# An antibody Fv against a DUF6894 protein

The starting design is an antibody Fv that sits across a helix, a loop and neighbouring strands of a DUF6894 domain-containing protein from Alphaproteobacteria. All structures and binding effects here are model predictions, and experiments might show otherwise.

Target: MPHFYFHIFNDQDTIDREGLELPDFAAARKTAVSEARILAGESIRRGHLNLGHRIDIEDDAGKITPVAFRDAFTIEG

Starting design: VH: QVQLVQSGAEVVKPGASVKVSCKASGYTYTSALYHWVRQAPGQGLEWIGSIFTLTNYPNYAQKFQGRATLTVDTSISTAYMELSRLRSDDTAVYYCTRRDRLARDGIDVWGKGTTVTVSS VL: DIVMTQTPLSLSVTPGQPASISCKSSQSLLGPFGSNYLSWYLQKPGQSPQSLIYKASDRASGVPDRFSGSGSGTDFTLKISRVEAEDVGVYYCGQHKYQPYTFGSGTKVEIK

In silico complex, binder last:
């Protein structure tokens, strides 16, 4: 099963040490979106949100695909 | 602080199944990997498998494939390990561990273990 | 499966003296950003294992600075600069780079 790493770039960089075995990149992107929403929610509870923060997905070939927090949810108002 | 509370000791007969629970509390993030590790009397540590909370997708060591079933109920923050067709050499302490996916340190937190004794 | 070889299997130490435990893996545990997928655990008598070191060299929260980990790739070392009575137990290294995750056979540390 493909292995993906999920590196977090927010107030400090957090390099994924273990990664996850997931069936495909669509599952990896869904995971990154879900984890970005969790982190964004925690940031909002502390009174701020930086939409430029991101999770970078690294696949087995070393390809990096960024998922910015702004791309994990919609903002209306 | 993260804590893992495991279900109590079990004495079971060969051929039966056992289901061990592992309830988590005090964590910051719901995204986590649970691992199950066992330790037979006087022996070292043996990895059984893992399960990811966001997908509820398990992975198993080949030795346990087909006998172990890992699940997570996120509504009550509880991971489960079921082991079927028990044999005397399955007698061990069964530990759950939890690794927070979003924590900087990636530290394993260990439960206290659940003693499973398989005897006729 | 990655084989983890720990040496020595047991170690008897005079209080206040250093101790050193070796862990060798059959394959490199080095990750894509320079971190090693190698952890150290202590199982005190009658207790569950507890994390000491992760990423080969980073101490878990609350672990005294007399514990240090080093090494990279296939060769890793845990050092205790001054062994105390509370350090008695079985030390395990474990790898989490490749499934199935595997552990060394353990090193029993005792006080003379």
């Amino acid at each position: 099963m493909p292995h993906f790493y999920f590196h977090i770039f927010n107030d400090q960089d957090t390099i994924d040490r273990e990664g996850l075995e997931l069936p495909d990149f669509a599952a990896a992107r869904k995971t990154a979106v879900s984890e970005a929403r969790i982190l964004a929610g925690e940031s909002i509870r502390r009174g701020h949100l930086n939409l430029g923060h991101r999770i970078d997905i690294e696949d087995d070939a070393g390809k990096i695909t960024p998922v910015a927090f702004r791309d994990a949810f919609t903002i209306e108002g | 602080q993260v804590q893992l509370v495991q279900s109590g000791a079990e004495v079971v007969k060969p051929g039966a199944s056992v289901k061990v629970s592992c309830k988590a509390s005090g964590y910051t993030y719901t995204s986590a990997l649970y691992h199950w590790v066992r330790q037979a009397p006087g022996q070292g540590l043996e990895w059984i498998g893992s399960i990811f909370t966001l997908t509820n997708y398990p992975n198993y060591a080949q030795k346990f494939q087909g006998r172990a079933t890992l699940t997570v109920d996120t509504s009550i923050s509880t991971a489960y390990m079921e082991l079927s067709r028990l044999r005397s050499d399955d007698t061990a302490v069964y530990y759950c561990t939890r690794r927070d996916r979003l924590a900087r340190d990636g530290i394993d937190v260990w439960g206290k273990g659940t003693t499973v004794t398989v005897s006729s | 499966d990655i084989v983890m070889t720990q040496t020595p299997l047991s170690l008897s130490v005079t209080p206040g003296q250093p101790a050193s435990i070796s862990c060798k893996s059959s394959q490199s545990l080095l990750g894509p950003f320079g971190s090693n997928y190698l952890s150290w655990y202590l199982q005190k008598p009658g207790q569950s294992p507890q994390s000491l070191i992760y990423k080969a060299s980073d101490r878990a929260s609350g672990v005294p600075d007399r514990f240090s980990g080093s090494g990279s790739g296939t060769d890793f070392t845990l050092k205790i600069s001054r062994v105390e009575a509370e350090d008695v137990g079985v030390y395990y290294c474990g790898q989490h780079k490749y499934q199935p995750y595997t552990f060394g056979s353990g090193t029993k540390v005792e006080i003379k």

Numbering is sequential along each chain. Binder residues are marked VH or VL, and unmarked residues belong to the target. VH covers Leu20 and the helix face from Thr31 to Glu42, and its arginines pair with Asp16, Glu18 and Glu35. VL lies against Arg17 and the strand bearing Tyr5 and His7. Each variant is compared with the parent, the best design so far.

## The charged loop and the helix face

Problem: VH R99L comes with VL F33W and Y101F. VH Arg99 forms a salt bridge with Glu18, which VL Tyr101 also touches, and VL Phe33 rests on His7 and Ile15. Is this variant a better binder?

Solution: No, it is predicted to be on par, so the parent stays. VH Leu99 touches Arg17 and Glu18, VL Phe101 still meets Glu18, and VL Trp33 reaches further, to Phe9, Asp56 and Ile64. The broader ring may offset the lost salt bridge.

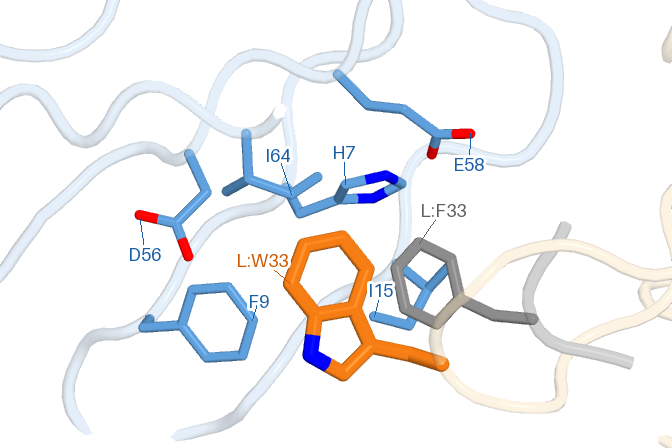
VL F33W near His7, Phe9, Ile15 and Ile64, with the old side chain gray, the new one orange and target residues blue. Here and below, any dashes link polar atoms that lie close in one sampled model; the description keeps to bonds found in a majority of the models.

Problem: Predict the consequence of VH Y29M and Y57L. VH Tyr29 lies against Ile38 and Glu42, and VH Tyr57 against Met1.

Solution: Predicted engagement is about the same, and neither edit is kept. VH Met29 only grazes the helix, while VH Leu57 finds Pro23, so a small loss and gain may cancel.

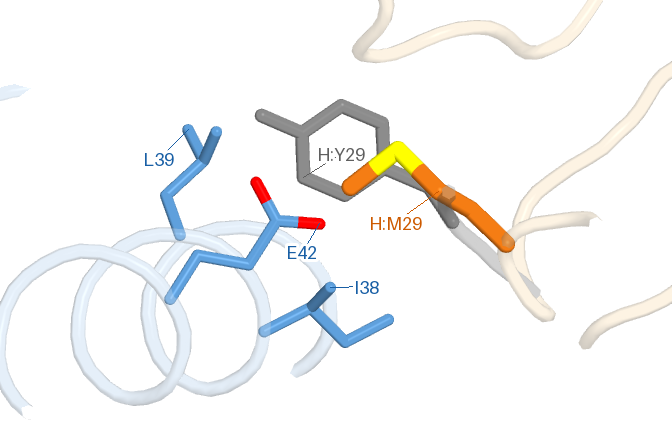
VH Y29M beside Ile38, Leu39 and Glu42.

Problem: Summarise the effect of VH F52V and L54H. VH Phe52 covers Leu20 and Thr31, and VH Leu54 brushes Ser34 and Glu35.

Solution: Predicted binding is greatly reduced, and no reliable pose emerges. Valine may be too short to replace the ring, and histidine adds polarity beside the helix.

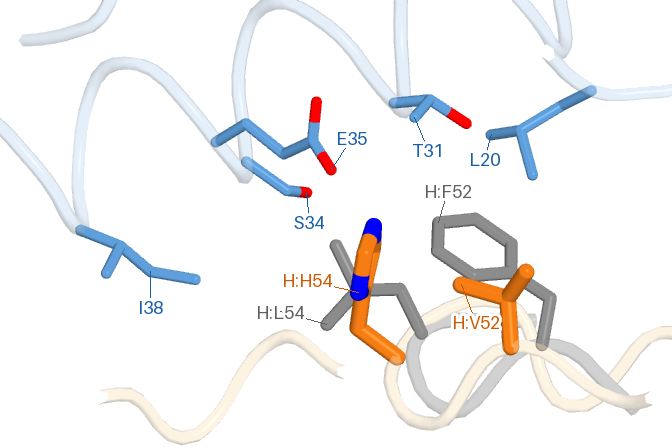
VH F52V and L54H, laid onto the parent's pose, near Leu20, Thr31, Ser34 and Glu35.

Problem: What is the expected outcome of VH H35I and T55L with VL S35D? VH His35 hydrogen-bonds to Glu18, VH Thr55 skims Leu22 and Thr31, and VL Ser35 has no lasting contact.

Solution: Modelled binding improves, and this becomes the parent. The pose shifts: VH Leu55 meets Ala27 and Lys30, VL Asp35 meets Arg17, and VH Leu54 settles against Ser34 and Ile38. VH Ile35 has no regular partner. Extra nonpolar contact on the helix and an acid beside arginine plausibly outweigh the lost hydrogen bond.

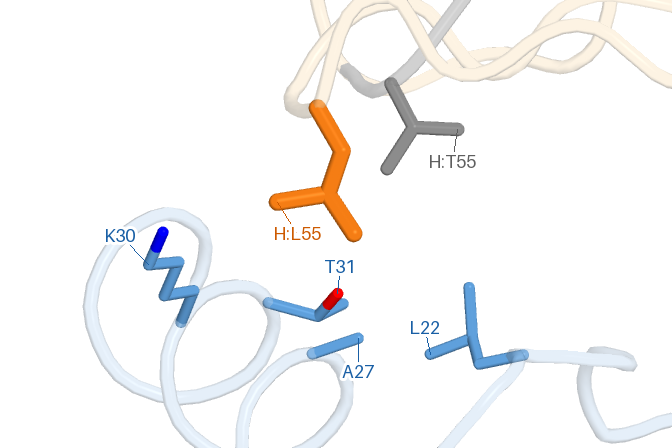
VH T55L among Leu22, Ala27, Lys30 and Thr31.

## The strand surface and its surroundings

Problem: Would VH L55T with VL F33V and Y98R destabilise the complex? VH Leu55 touches Ala27 and Lys30, and VL Tyr98 grazes Glu21. VL Phe33 covers Tyr5, His7, Ile15 and Arg17, its backbone hydrogen-bonding to Arg17.

Solution: Yes, the complex is predicted to be much less stable. VL Val33 retains only Ile15, VH Thr55 scarcely reaches Thr31, and VL Arg98 remains marginal. Shortening side chains at both patches probably sacrifices buried surface.

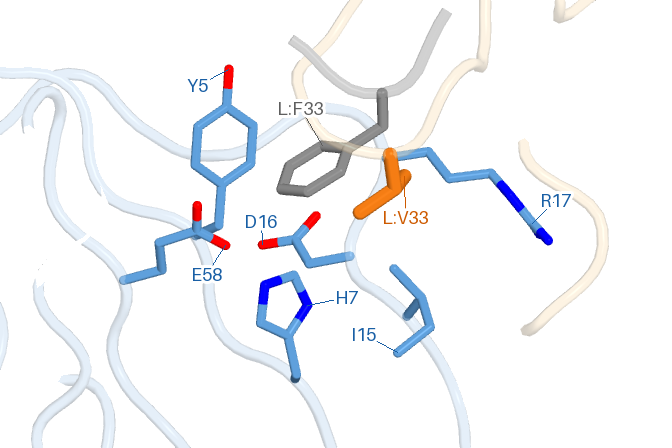
VL F33V beside Tyr5, His7, Ile15 and Arg17.

Problem: Is the variant with VH L54F and VL Y101I a stronger binder? VH Leu54 rests on Ser34, Glu35 and Ile38, while VL Tyr101 brushes Glu21.

Solution: No, it is predicted to be far weaker. VH Phe54 keeps only Ser34, and VL Ile101 makes no consistent contact. A rigid ring may fit the helix less well than leucine, though the VL edit could share the blame.

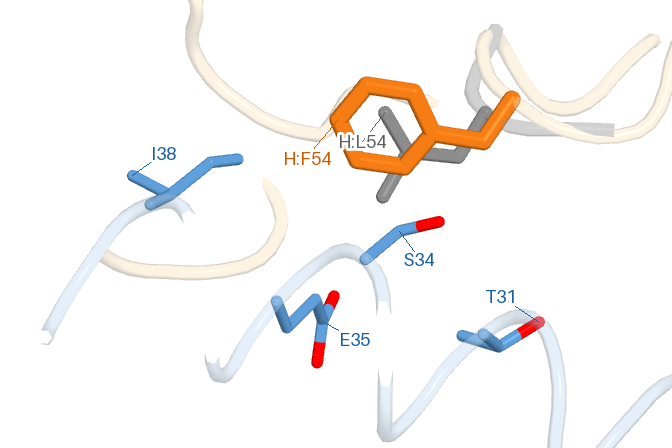
VH L54F beside Thr31, Ser34, Glu35 and Ile38.

Problem: VH L55T and R101Y come with VL D35S. VH Leu55 touches Ala27 and Lys30, VH Arg101 bridges Asp16 and Glu35 while lying on Leu20, and VL Asp35 meets Arg17. Does this beat the parent?

Solution: No, it is modelled as a much poorer binder, without a dependable pose. Neutral tyrosine cannot make arginine's salt bridges, and the reversions may add to that loss.

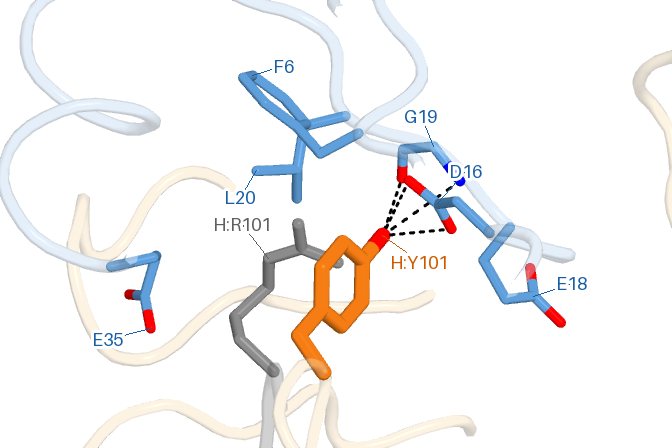
VH R101Y near Asp16, Leu20 and Glu35.

Problem: Predict how VH Y29V, L55F and R104T affect engagement. VH Tyr29 touches Ile38 and hydrogen-bonds to Glu42, VH Leu55 meets Ala27 and Lys30, and VH Arg104 touches Asp16 and bonds to the Phe6 backbone.

Solution: Computed engagement is far weaker. The pose is too uncertain to read, but shortening side chains that donate hydrogen bonds is a plausible cost, as is a ring at VH position 55.

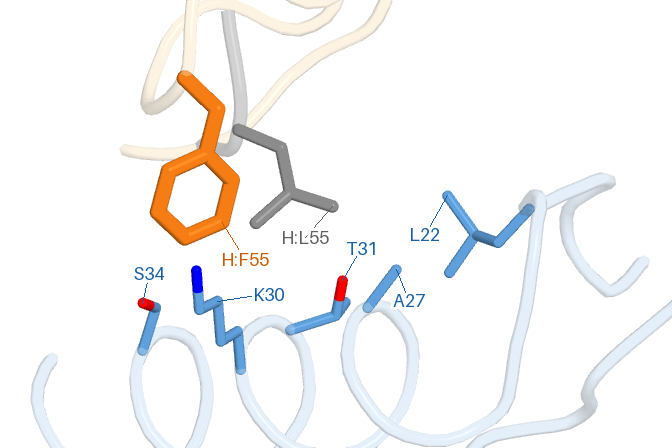
VH L55F, laid onto the parent's pose, near Ala27, Lys30 and Thr31.

Problem: Summarise the consequence of VH Y29M and R99H with VL D35W. VH Tyr29 holds Ile38 and Glu42, VH Arg99 pairs with Glu18, and VL Asp35 touches Arg17.

Solution: Predicted binding is reduced. VL Trp35 spreads over His7, Phe9 and Asp13 through Ile15, but VH His99 trades the salt bridge for a hydrogen bond, VH Met29 only skims Ile38, and VL Phe33 loses Tyr5 and its bond to Arg17. The added surface apparently cannot repay these losses.

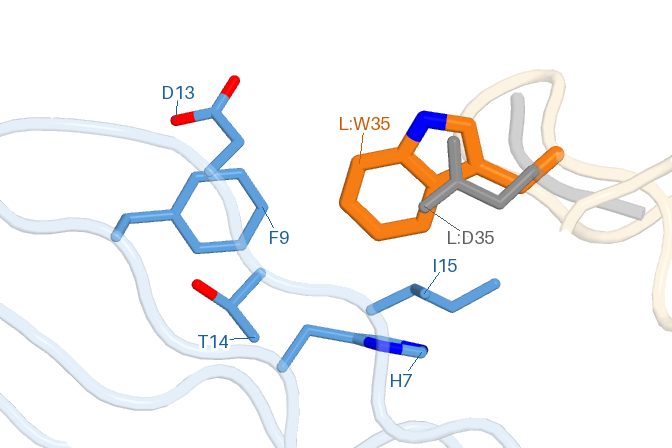
VL D35W, with the parent laid onto the new pose, near His7, Phe9, Asp13 and Ile15.

## CDR-H2 and the start of the helix

Problem: What outcome is expected from VH L55I and VL P100T? VH Leu55 lies on Ala27 and Lys30, and VL Pro100 has no persistent target contact.

Solution: Binding is predicted to improve, and both edits enter the parent. VH Ile55 touches Leu22 and Lys30. VL Thr100 stays off the target, but neighbouring VL Gln99 now meets Glu21 and hydrogen-bonds to its backbone. Removing proline may let that loop adjust, although the edits' effects cannot be separated.

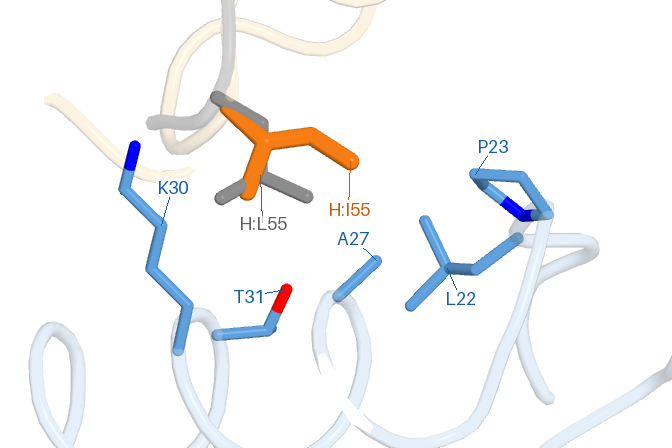
VH L55I among Leu22, Ala27 and Lys30.

Problem: Would you expect VH Y29L, F52L and L102G to destabilise the complex? VH Tyr29 holds Ile38 and Glu42; VH Phe52 covers Leu20, Leu22 and Thr31; VH Leu102 sits against Glu35, Ile38 and Leu39.

Solution: Yes, severe destabilisation is predicted, with no trustworthy pose. Every edit removes bulk, and glycine leaves no side chain, so packing along the helix probably suffers.

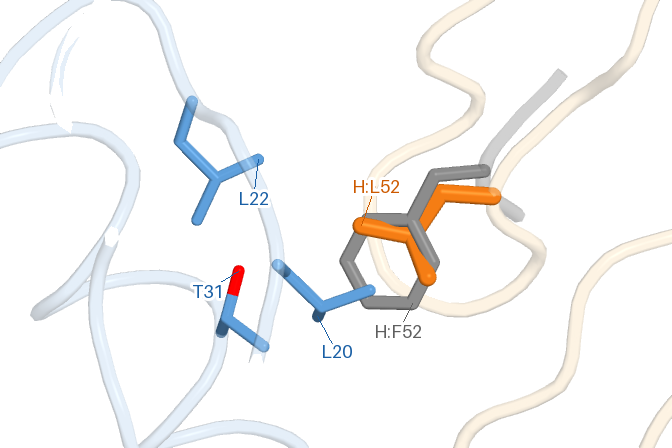
VH F52L beside Leu20, Leu22 and Thr31.

Problem: Do VH Y27L, F52Y and I55F give a stronger binder? VH Tyr27 has no regular partner, VH Phe52 covers Leu20, Leu22 and Thr31, and VH Ile55 meets Leu22 and Lys30.

Solution: No, modelled binding is weaker. VH Tyr52 gains a hydrogen bond to Glu35 but loses Leu22, VH Phe55 merely brushes Ala27, and VH Leu27 stays unengaged. VH Leu54 also leaves Ser34 and Glu35, suggesting that the larger side chains lift CDR-H2 from the helix.

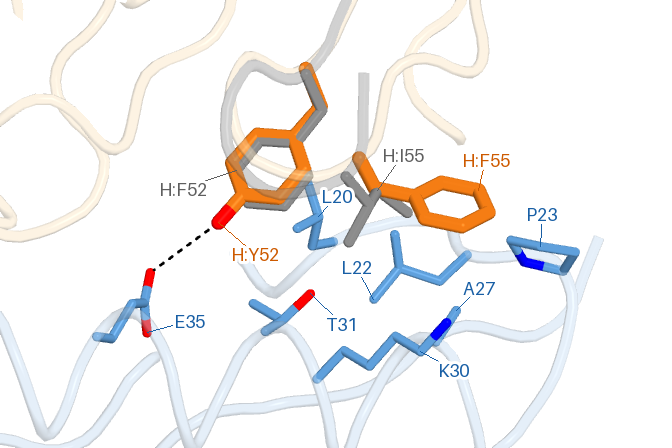
VH F52Y and I55F near Leu20, Leu22, Ala27 and Glu35.

Problem: Do VH I55L and Y57L improve on the parent? VH Ile55 touches Leu22 and Lys30, and VH Tyr57 rests on Met1 and Pro23.

Solution: Yes, this is predicted to be the better binder, and it becomes the parent. VH Leu55 returns to Ala27 and Lys30, while VH Leu57 only skims Glu21, Leu22 and Pro23. These contacts do not readily explain the gain.

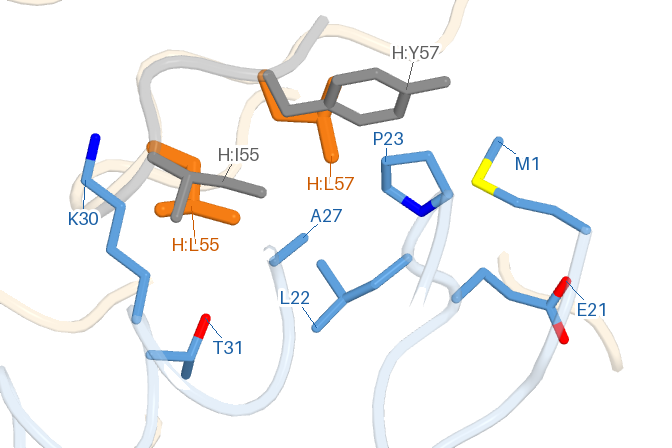
VH I55L and Y57L near Met1, Leu22, Pro23, Ala27 and Lys30.

## The VH loops around Leu20 and Glu35

Problem: Predict the consequence of VH Y27T and L54Y. In this parent, VH Tyr27 hydrogen-bonds to Glu42, and VH Leu54 touches Ser34 and Glu35.

Solution: Much weaker engagement is expected. VH Thr27 loses Glu42, and VH Tyr54 meets Ser34 and Ile38. The missing bond, an awkward ring against the helix, or both may be responsible.

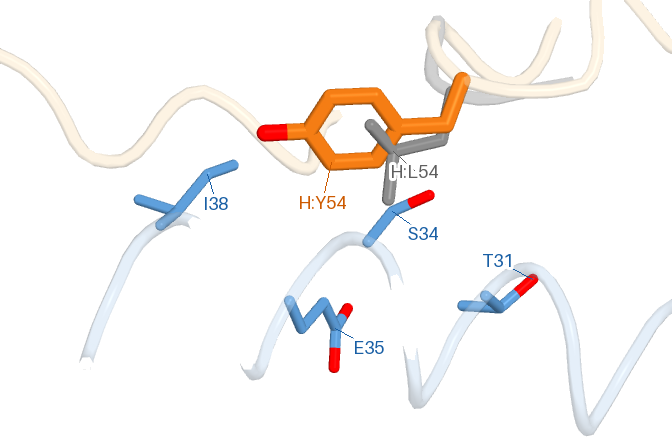
VH L54Y beside Ser34, Glu35 and Ile38.

Problem: Summarise the effect of VH L33D and R104G. VH Leu33 touches Leu20. VH Arg104 now lies against Phe6, Ile8 and Thr14, bonds to the Phe6 backbone, and forms salt bridges with Asp16 and Glu35.

Solution: Computed binding falls sharply, and the pose is unresolved. Removing a well-embedded positive charge while adding a negative one beside nonpolar Leu20 probably suits this acidic site badly.

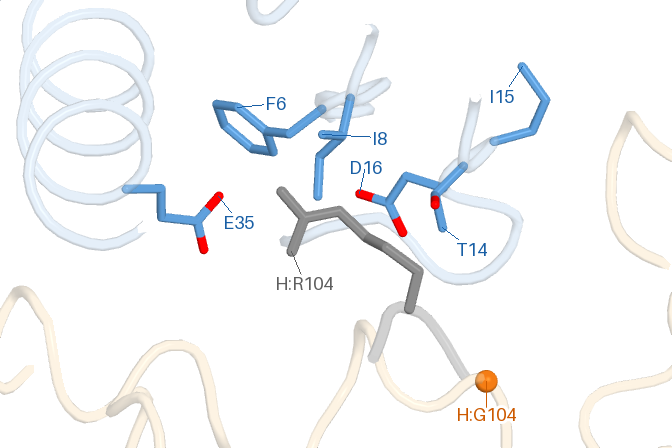
VH R104G, laid onto the parent's pose, near Phe6, Ile8, Asp16 and Glu35.

Problem: What is the expected outcome of VH F52I and L55T? VH Phe52 covers Leu20, Leu22 and Thr31, and VH Leu55 meets Ala27 and Lys30.

Solution: Predicted binding is greatly diminished. VH Ile52 keeps only Leu20, and VH Thr55 hardly reaches Thr31. VH Tyr29 also loses Ile38, and VH Leu102 loses Glu35, so an underfilled CDR-H2 seems to disturb contacts further along the helix.

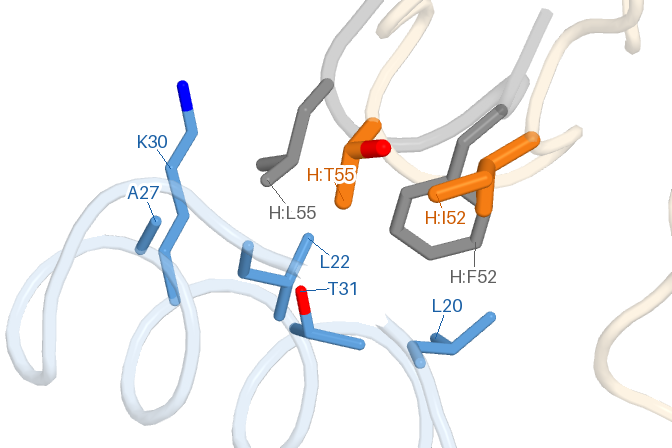
VH F52I and L55T near Leu20, Leu22, Ala27 and Thr31.

Problem: Would VH L54F and VL Y37Q destabilise the complex? VH Leu54 touches Ser34 and Glu35. VL Tyr37 rests on Glu18 and hydrogen-bonds to the backbone of Arg17 and Glu18.

Solution: Yes, predicted stability drops, and the parent stays. VH Phe54 meets Lys30, Thr31 and Ser34, while VH Leu55 loses Lys30. VL Gln37 keeps only the Arg17 bond, and VL His96 loses its hydrogen bond to Glu18. The new ring may displace its neighbour while the hold on Glu18 loosens.

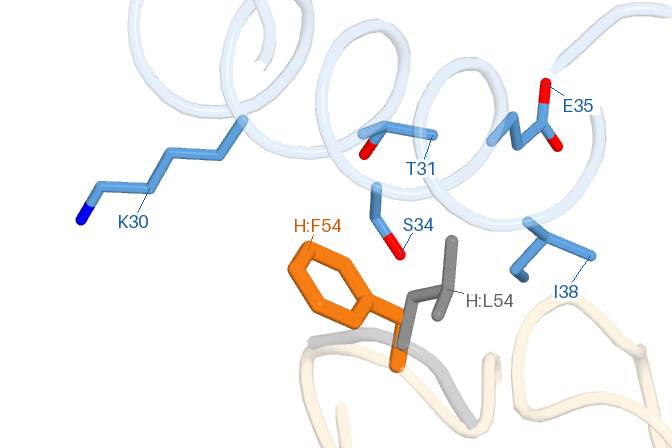
VH L54F beside Lys30, Thr31, Ser34 and Glu35.

## The whole interface

The best design carries VH H35I, T55L and Y57L with VL S35D and P100T. It is predicted to bind far better than the start, with a confidently modelled interface.

Final design: VH: QVQLVQSGAEVVKPGASVKVSCKASGYTYTSALYIWVRQAPGQGLEWIGSIFTLLNLPNYAQKFQGRATLTVDTSISTAYMELSRLRSDDTAVYYCTRRDRLARDGIDVWGKGTTVTVSS VL: DIVMTQTPLSLSVTPGQPASISCKSSQSLLGPFGDNYLSWYLQKPGQSPQSLIYKASDRASGVPDRFSGSGSGTDFTLKISRVEAEDVGVYYCGQHKYQTYTFGSGTKVEIK

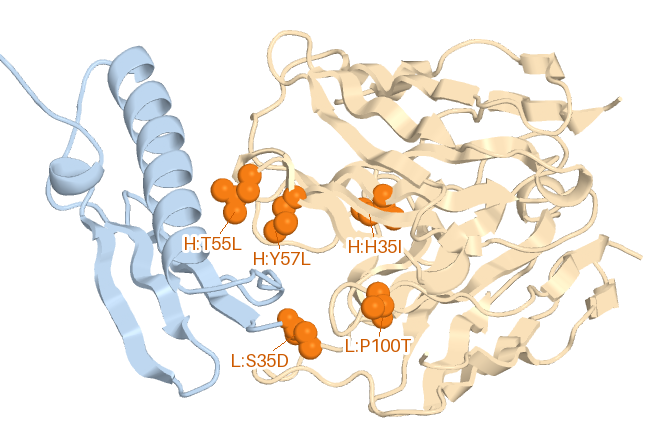
The final complex, with the target pale blue, the binder pale orange and side chains that differ from the start as orange spheres.

Every variant combines edits, so preferences at single positions are inferences. Along the helix and beside Leu20, the predictions favor closely fitted nonpolar side chains: VH Phe52, leucine at VH positions 33, 54 and 102, and leucine or isoleucine at VH position 55. VH Tyr27 and Tyr29 suit the Glu42 end.

Around the loop, they favor complementary charges and backbone hydrogen bonds. VH Arg101 and Arg104 serve the acidic patch of Asp16 and Glu35, VL Asp35 pairs with Arg17, VL Tyr37 and His96 hold Glu18, and VL Gln99 bonds to Glu21. An aromatic ring at VL position 33 covers the adjacent strand.

The predictions favor leaving VH Phe52, Arg101 and Arg104 intact, and avoiding rings at VH positions 54 and 55, threonine at VH position 55, an acid beside Leu20, and small residues where larger ones fill the interface.